# A Nanobody Against a WYL Domain-Containing Protein: Side-Chain Changes Across the Interface

## The starting nanobody

The target was a WYL domain-containing protein from Paenibacillaceae; the chain used may be a single domain of it. The binder was a nanobody, a single antibody domain that usually meets its target through three loops, CDR1, CDR2 and CDR3. Structures and binding outcomes alike were computed, not measured.

Target sequence: MPDKYIGQVIQIIYQDAKGIITKRIIRVWKIVDGKAIAYDFDKKARRPFRVDRILAVRPVGNPYAS

Starting nanobody: QVQLVESGGGLVQAGGSLRLSCTASGYTVSLYTNAWYRQAPGKERELVAAIFPDGDTFYADSVKGRFTISRDNTKNTVSLQMDSLKPEDTAVYYCNANGYRPRSGRTYDFWGQGTQVTVSS

Co-folded model of the target and the binder:
């Protein structure tokens, strides 16, 4: 995950250790020790996300604006 | 209870096509993330494609432009159209449904039994 996303609201595709995939809207506070520390808007909680489990990062916005 | 039943696997020549189907019962496919995974012998299982409740999709780089995931809410099925198949696509393909339910605090994760896809050169 590039540092340019720190402070931004982004959408991630995240795969946990059990292989479960989710699409999350998060606000990244910092990236430390291979983890993105972020607010998860779906869970309404701050959560660590392992950077090696983030499959994709997408901009938050209208998906129809190309 | 939840059941996922895969079909459509088989043997195909390189360059050919297969269409996998996953018929779901016990849940509505549009409420969960539906995905296809594959596992080749001696390799770790890998995510191939996913379709999310809002209809957005994801594809692994190795299959982009060749595979298409789709969902039919009327038939409660999820499909994977596999075109331009290569020998390295040979694997057991698994359909998966997963989601988190905030009200219960539970993660739901359901798997089919797998269907073999073999691509010969």
């Amino acid at each position: 995950m590039p540092d340019k996303y720190i402070g931004q609201v982004i959408q991630i595709i995240y795969q946990d250790a059990k292989g479960i995939i989710t699409k999350r809207i998060i606000r990244v506070w910092k990236i430390v020790d291979g983890k993105a520390i972020a607010y998860d808007f779906d869970k309404k909680a701050r959560r660590p996300f392992r950077v090696d489990r983030i499959l994709a990062v997408r901009p938050v916005g209208n998906p129809y604006a190309s | 209870q939840v059941q996922l039943v895969e079909s459509g696997g088989g043997l195909v020549q390189a360059g050919g096509s297969l269409r996998l189907s996953c018929t779901a019962s016990g849940y509505t496919v549009s409420l969960y993330t539906n995905a296809w995974y594959r596992q080749a012998p001696g390799k770790e299982r890998e995510l191939v494609a996913a379709i999310f409740p809002d209809g957005d999709t994801f594809y692994a780089d190795s299959v982009k432009g060749r595979f298409t995931i789709s969902r039919d809410n009327t038939k409660n099925t999820v499909s994977l159209q596999m075109d331009s198949l290569k020998p390295e696509d040979t694997a057991v393909y698994y359909c998966n449904a997963n989601g988190y339910r905030p009200r219960s605090g539970r993660t739901y994760d359901f798997w089919g039994q797998g269907t073999q896809v073999t691509v010969s050169s």

Residues are numbered sequentially along each chain, not by an antibody scheme. The starting nanobody could not be placed on the target with confidence, so no particular contact could be credited to any of its side chains. Its CDR2 carried both aromatic and acidic residues, and its CDR3 was long and rich in polar and basic ones. The target chain carried many more lysines and arginines than acidic residues. Each mutant below was compared with the working design, meaning the best design so far, which at the outset was the starting nanobody.

## CDR2 and CDR3 in the starting nanobody

The first mutant carried Thr107Ser, near the end of CDR3. Bottom line on Thr107Ser: predicted binding was about the same, and the working design was kept. Neither version was placed confidently, so contacts could not account for the result. The change was a small one, since both side chains are short and carry a hydroxyl, which may be why little shifted.

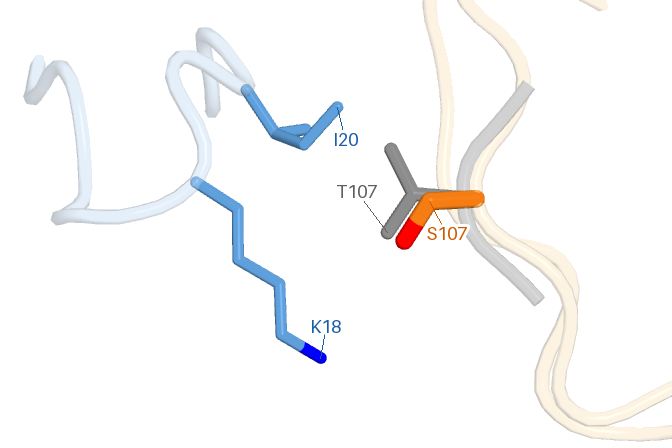
Close-up of Thr107Ser, with the old side chain in gray, the new one in orange and target residues Lys18 and Ile20 in blue; the old binder is laid onto the new pose. Dashes in these pictures mark polar contacts in a single prediction; the text counts only contacts that most of the models share.

The next mutant carried Asp56Leu, in CDR2. Asp56Leu was classed as affinity-lowering by prediction, and the working design stood. Again neither pose was reliable enough to show what the residue did. Leucine is greasy and uncharged, so a plausible cause was the loss of a negative charge that could have attracted this lysine- and arginine-rich target.

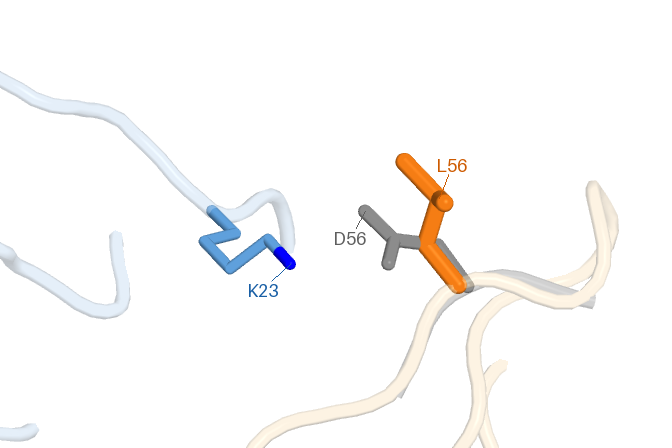
Close-up of Asp56Leu near target residue Lys23, with the old binder laid onto the new pose.

Phe52Asp, also in CDR2, replaced a large aromatic ring with a short acidic side chain. The Phe52Asp mutant probably bound the target worse, according to the predictions, and it was not carried forward. With no dependable placement before or after, the contacts gave no explanation. The chemistry suggested one: position 52 may have needed a hydrophobic surface that aspartate does not have.

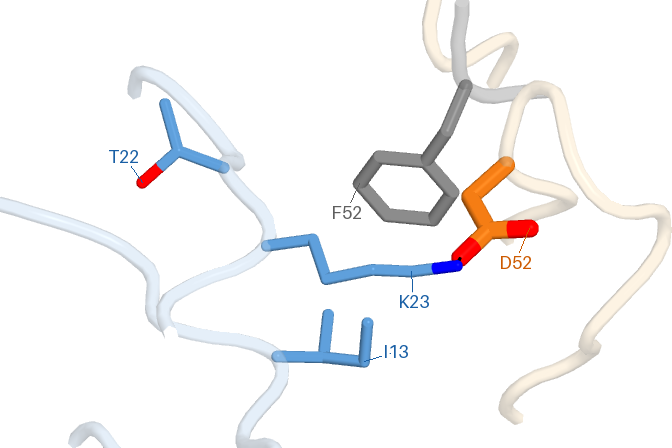
Close-up of Phe52Asp with target residues Ile13, Thr22 and Lys23.

Asp54Trp exchanged another CDR2 acid for a bulky aromatic residue. Predicted binding of the target after Asp54Trp deteriorated, and the working design remained unchanged. The contacts of both versions were uncertain. The change removed a negative charge, and the inference was that a large neutral ring could not replace the attraction of that charge for basic target residues.

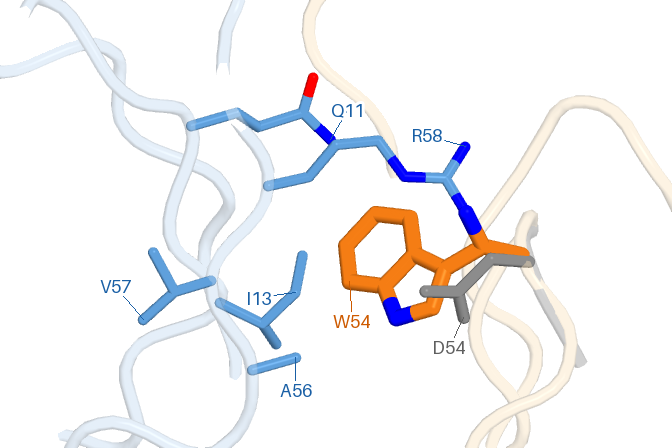
Close-up of Asp54Trp with target residues Gln11, Ile13, Ala56, Val57 and Arg58, with the old binder laid onto the new pose.

Asn98Phe lay early in CDR3 and turned a polar amide into an aromatic ring. On a quick pass, Asn98Phe seemed to hurt predicted binding, so asparagine was retained. No reliable contact was available for either residue. Phenylalanine has no side-chain group that can hydrogen-bond, and losing that ability may have mattered here, although the models could not confirm it.

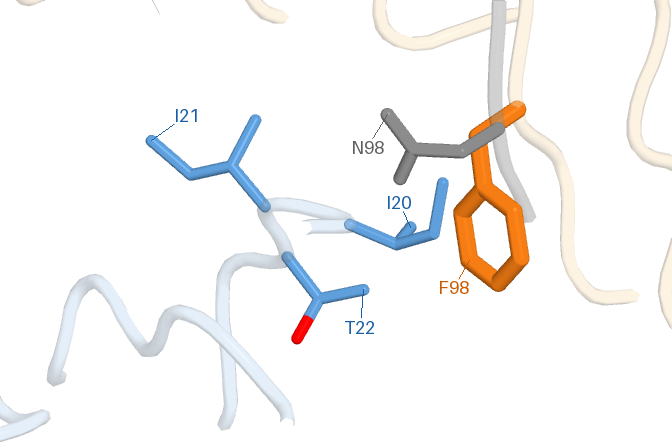
Close-up of Asn98Phe with target residues Ile20, Ile21 and Thr22.

## The far ends of CDR3 and CDR2

Asp109Tyr exchanged an acid near the end of CDR3 for a large aromatic residue. Bottom line on Asp109Tyr: improved binding, by prediction, and the mutant became the working design. Asp109 had had no dependable contact, whereas Tyr109 was modelled lying against the target's Gly19 and Ile20. One inference was that this largely uncharged patch had little use for a negative charge. Because the earlier pose was uncertain, the comparison of contacts was only suggestive.

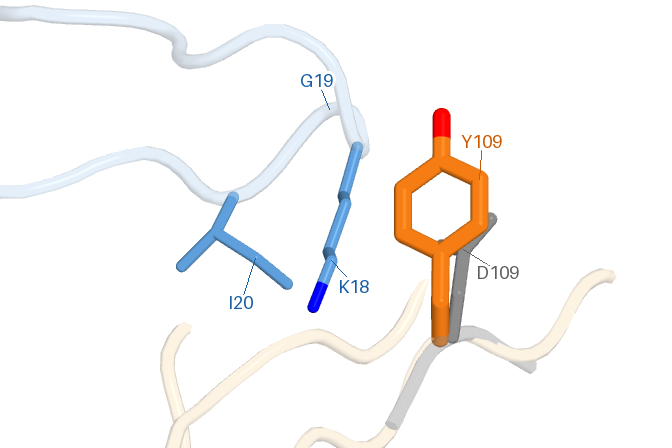
Close-up of Asp109Tyr with target residues Lys18, Gly19 and Ile20, with the old binder laid onto the new pose.

Phe58Tyr, at the end of CDR2, added a hydroxyl to an aromatic ring. Phe58Tyr was classed as strongly affinity-enhancing by prediction, and it was carried forward together with Tyr109. The ring itself kept its place: both residues rested against the target's Ile13, Leu55 and Ala56. The new contacts appeared in CDR3, where the binder's Tyr100 now formed a hydrogen bond with the target's Asp16 and lay against Ile20. The added polarity may have suited the edge of this greasy patch, but the contacts at position 58 did not explain so large a gain.

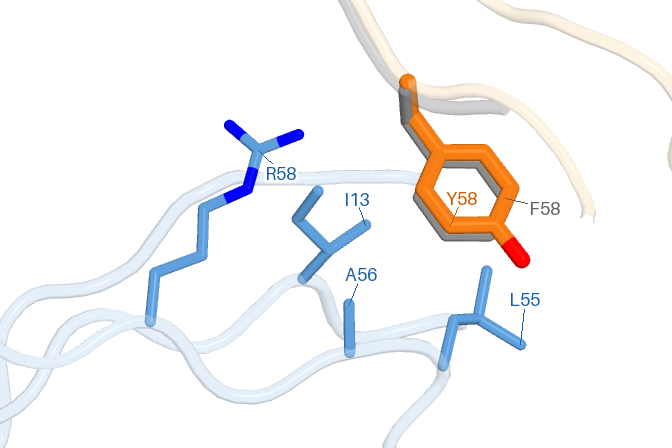
Close-up of Phe58Tyr with target residues Ile13, Leu55, Ala56 and Arg58.

## Across CDR2, CDR3 and CDR1

Asp54Gln replaced an acid in CDR2 with a neutral amide. The Asp54Gln mutant probably bound the target much worse, by prediction, and aspartate was kept. In the working design, Asp54 formed a salt bridge with the target's Lys23; Gln54 still reached that lysine, but only through a hydrogen bond. Other contacts rearranged as well. The binder's Thr33 lost its hydrogen bond to the backbone of Ile21, Tyr37 gave up Gln15 for Gly19, Ile20 and Ile21, and Tyr58 no longer met Ala56. The likeliest reason was charge, since a neutral side chain attracts lysine less strongly.

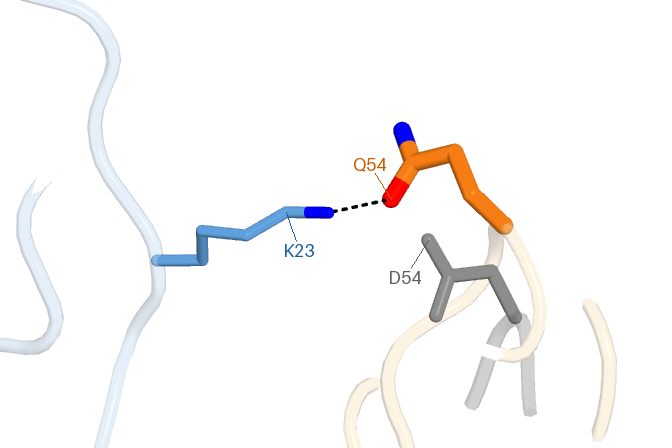
Close-up of Asp54Gln with target residue Lys23.

Tyr109Asn put a smaller, polar residue at the end of CDR3. Predicted binding of the target after Tyr109Asn remained comparable, so the working design kept its tyrosine. Tyr109 had lain against the target's Gly19, while Asn109 instead formed a hydrogen bond to the backbone of Lys18. One kind of contact seemed to have stood in for another, and both residues were free of the negative charge once present there.

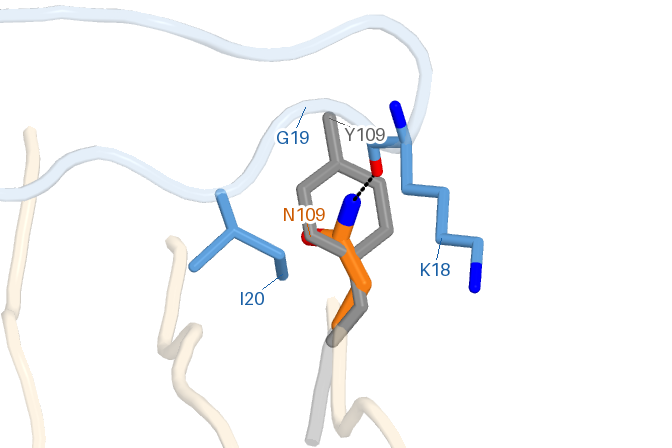
Close-up of Tyr109Asn with target residues Lys18, Gly19 and Ile20.

Gly99Trp placed the largest natural side chain where CDR3 had none. On a quick pass, Gly99Trp seemed to hurt predicted binding, and glycine stayed. Gly99 had only grazed the target's Ile20, and Trp99 found no lasting contact of its own. Around it, the binder's Tyr100 lost its hydrogen bond to Asp16, Thr33 lost the one to the backbone of Ile21, and Tyr37 left Gln15 for the backbones of Gly19 and Ile21. Ala50 now rested against Ile21. The added bulk had probably disturbed its neighbours without repaying the cost.

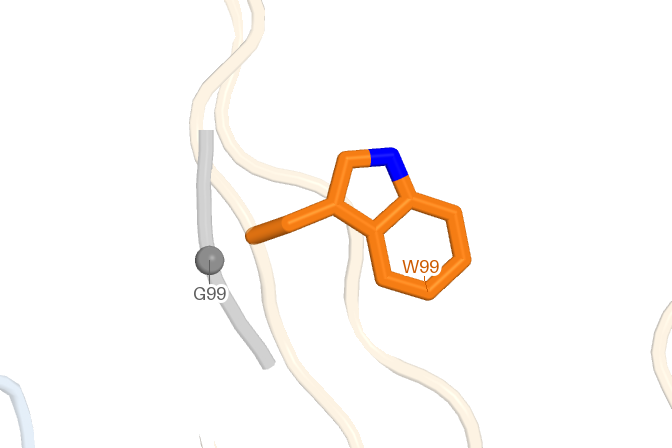
Close-up of Gly99Trp, with the old binder laid onto the new pose; no target residue is close enough to be drawn.

Thr33Val, in CDR1, exchanged a hydroxyl-bearing side chain for a purely hydrophobic one of similar size. Bottom line on Thr33Val: poorer binding, by prediction, and threonine was retained. Thr33 had formed a hydrogen bond to the backbone of the target's Ile21; Val33 could only rest against that residue. Tyr100 also lost its contacts with Asp16 and Ile20. The missing hydroxyl was the simplest explanation, though the loss at Tyr100 may have contributed.

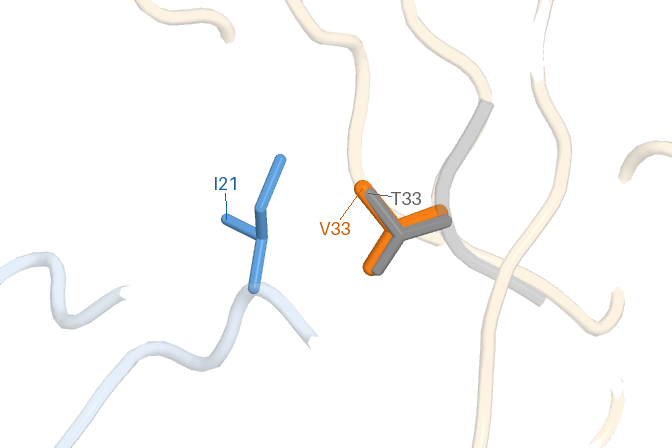
Close-up of Thr33Val with target residue Ile21.

## The early part of CDR2

Phe52Leu replaced an aromatic ring with a smaller, still hydrophobic side chain. Phe52Leu was classed as affinity-enhancing by prediction, and it joined Tyr58 and Tyr109 in the working design. Phe52 had covered the target's Ile13, Ile21, Thr22 and Lys23; Leu52 kept all of these except Ile21. Nearby, the binder's Thr33 now touched Ile21 and Leu47 reached Leu55, while Tyr58 withdrew from Ile13 and Ala56. A smaller greasy side chain may simply have fitted better, but the mixed gains and losses did not settle the matter.

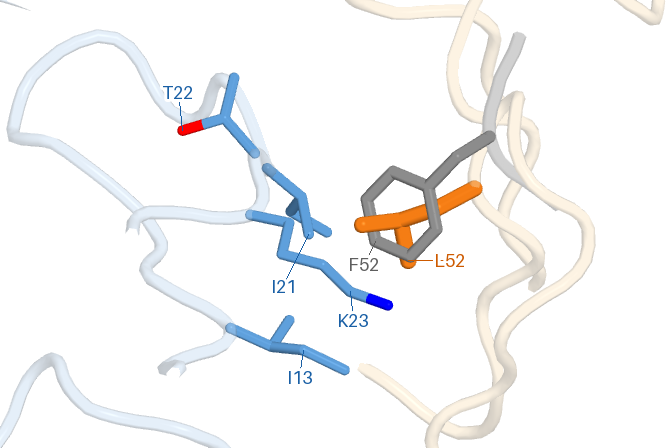
Close-up of Phe52Leu with target residues Ile13, Ile21, Thr22 and Lys23.

Leu52His made the same position polar and aromatic. The Leu52His mutant probably bound the target much worse, by prediction, and leucine was kept. Leu52 had rested against the target's Ile13, Thr22 and Lys23, whereas the histidine mutant could not be placed with confidence at all. Histidine is far less greasy than leucine, which probably made it a poor partner for this surface.

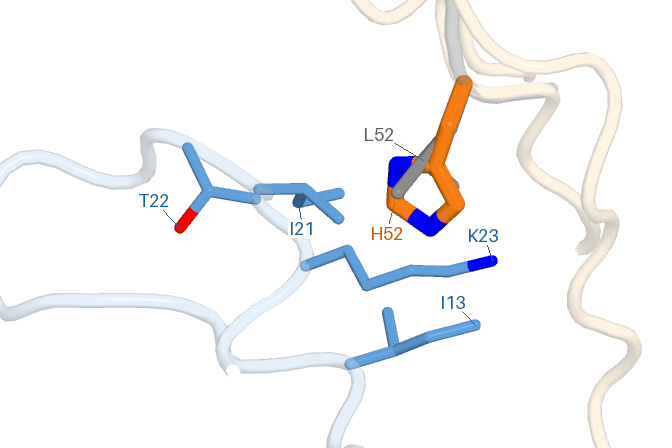
Close-up of Leu52His, laid onto the earlier design's pose, with target residues Ile13, Ile21, Thr22 and Lys23.

## CDR3 and the close of CDR2

Tyr100Ser cut a large CDR3 side chain down to a small one. Predicted binding of the target after Tyr100Ser deteriorated, and tyrosine remained. Tyr100 had combined a hydrogen bond to the target's Asp16 with broad contact against Ile20. Ser100 lost the first and kept only a trace of the second. Serine also has a hydroxyl, so the loss was best attributed to its small size and missing ring.

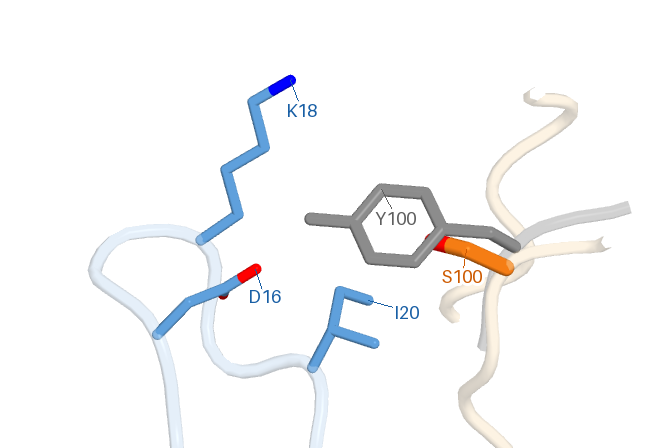
Close-up of Tyr100Ser with target residues Asp16, Lys18 and Ile20.

Tyr109Asn was then tested again, this time with Leu52 in the background. On a quick pass, Tyr109Asn seemed neutral for predicted binding, and the working design was left as it was. Tyr109 had lain against the target's Gly19 and Ile20; Asn109 kept Ile20 and formed a hydrogen bond to the backbone of Lys18. As before, a polar contact appeared to offset the loss of aromatic surface.

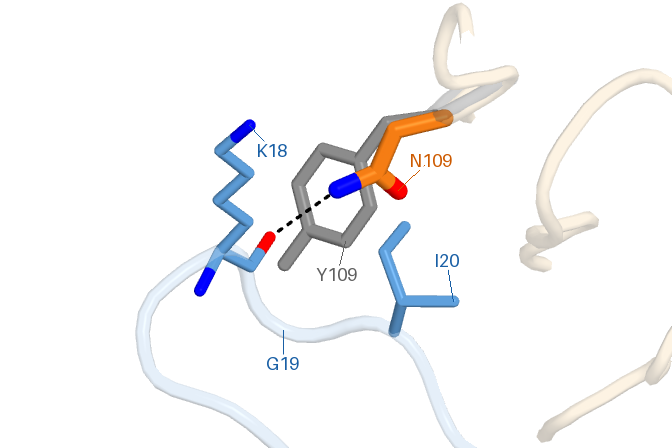
Close-up of Tyr109Asn, in the design carrying Leu52, with target residues Lys18, Gly19 and Ile20.

Tyr100Pro put a compact, rigid residue in place of the CDR3 tyrosine. Bottom line on Tyr100Pro: poorer binding, by prediction, so the mutant was set aside. The hydrogen bond to the target's Asp16 disappeared, and Pro100 made only slight contact with Ile20. Proline offers neither a hydroxyl nor an aromatic ring, and the lack of both probably explained the result.

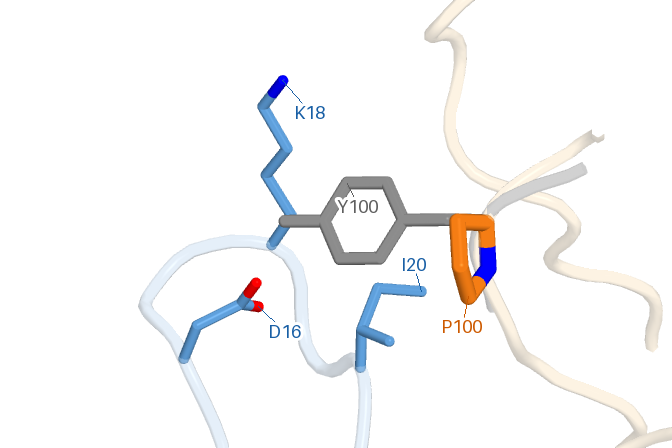
Close-up of Tyr100Pro with target residues Asp16, Lys18 and Ile20.

Thr57Met, late in CDR2, exchanged a small polar side chain for a longer hydrophobic one. Thr57Met was classed as affinity-preserving by prediction, and threonine stayed in the working design. Residue 57 met the target through its own backbone, which formed a hydrogen bond with Arg58 both before and after the change. Since the side chain took no part in that contact, its identity probably mattered little.

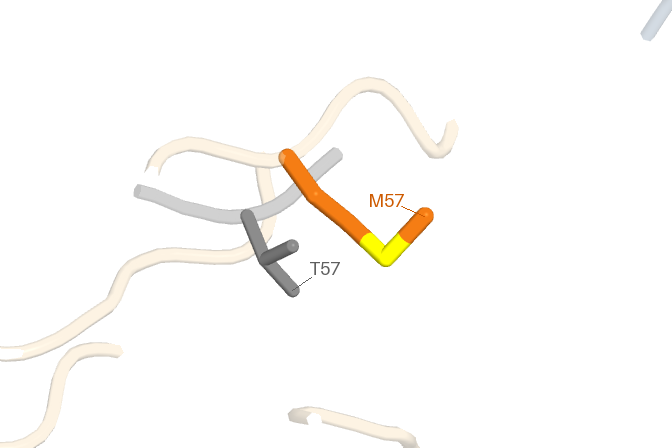
Close-up of Thr57Met; no target residue is close enough to be drawn.

## The final design and what this target wants

The best design overall carried Phe52Leu + Phe58Tyr + Asp109Tyr, and it was predicted to bind far better than the starting nanobody. Its pose was modelled with moderate confidence.

Final design: QVQLVESGGGLVQAGGSLRLSCTASGYTVSLYTNAWYRQAPGKERELVAAILPDGDTYYADSVKGRFTISRDNTKNTVSLQMDSLKPEDTAVYYCNANGYRPRSGRTYYFWGQGTQVTVSS

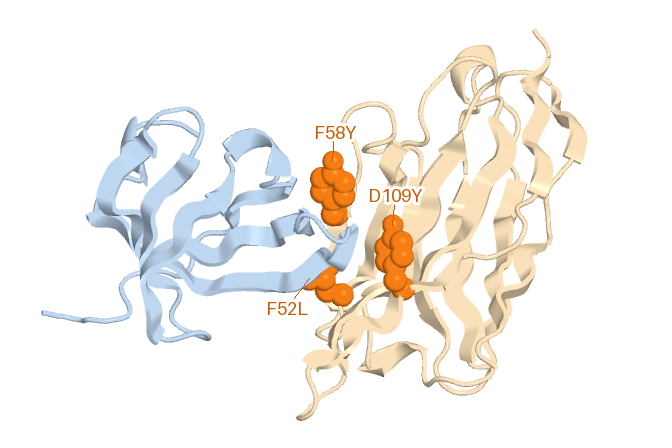
The whole final complex, with the target in pale blue, the binder in pale orange and the side chains that differ from the start shown as orange spheres.

In this model the nanobody sat mainly on the target's strand residues, from Ile13 to Asp16 and Gly19 to Lys23, with Leu55 and Arg58 alongside.

The predictions favored acids in CDR2 facing the target's basic residues. Asp54 paired with Lys23, and both neutral replacements, tryptophan and glutamine, were predicted to weaken binding. Asp56 was modelled in salt bridges with Lys23 and Arg58. Its replacement by leucine also ranked worse, although that was tested only in the starting nanobody.

Between these charges, position 52 called for a compact hydrophobic side chain against Ile13, Thr22 and Lys23. Leucine was preferred to phenylalanine, while aspartate and histidine were disfavored. At position 58, tyrosine was strongly preferred to phenylalanine, for reasons the contacts left partly open.

In CDR3, Tyr100 appeared to need both its size and its hydrogen bond to Asp16, since neither serine nor proline sufficed. Asn98 touched Ile20 and formed a hydrogen bond to the backbone of Ile21 in the final model, which fits the poorer ranking of phenylalanine there. Position 109 accepted tyrosine or asparagine equally well, and the original aspartate was the one to avoid. In CDR1, Thr33 was favored for its hydrogen bond to the backbone of Ile21, which valine could not form.

The framework residues Tyr37 and Leu47 also touched the target, at Gln15 and at Ile21 and Leu55 respectively, but neither was varied, so their importance remained untested. Positions 57 and 107 tolerated the single changes tried. Overall, the predictions advised against neutralizing the CDR2 acids, placing polar or charged groups at position 52, shortening Tyr100, or adding bulk at Gly99.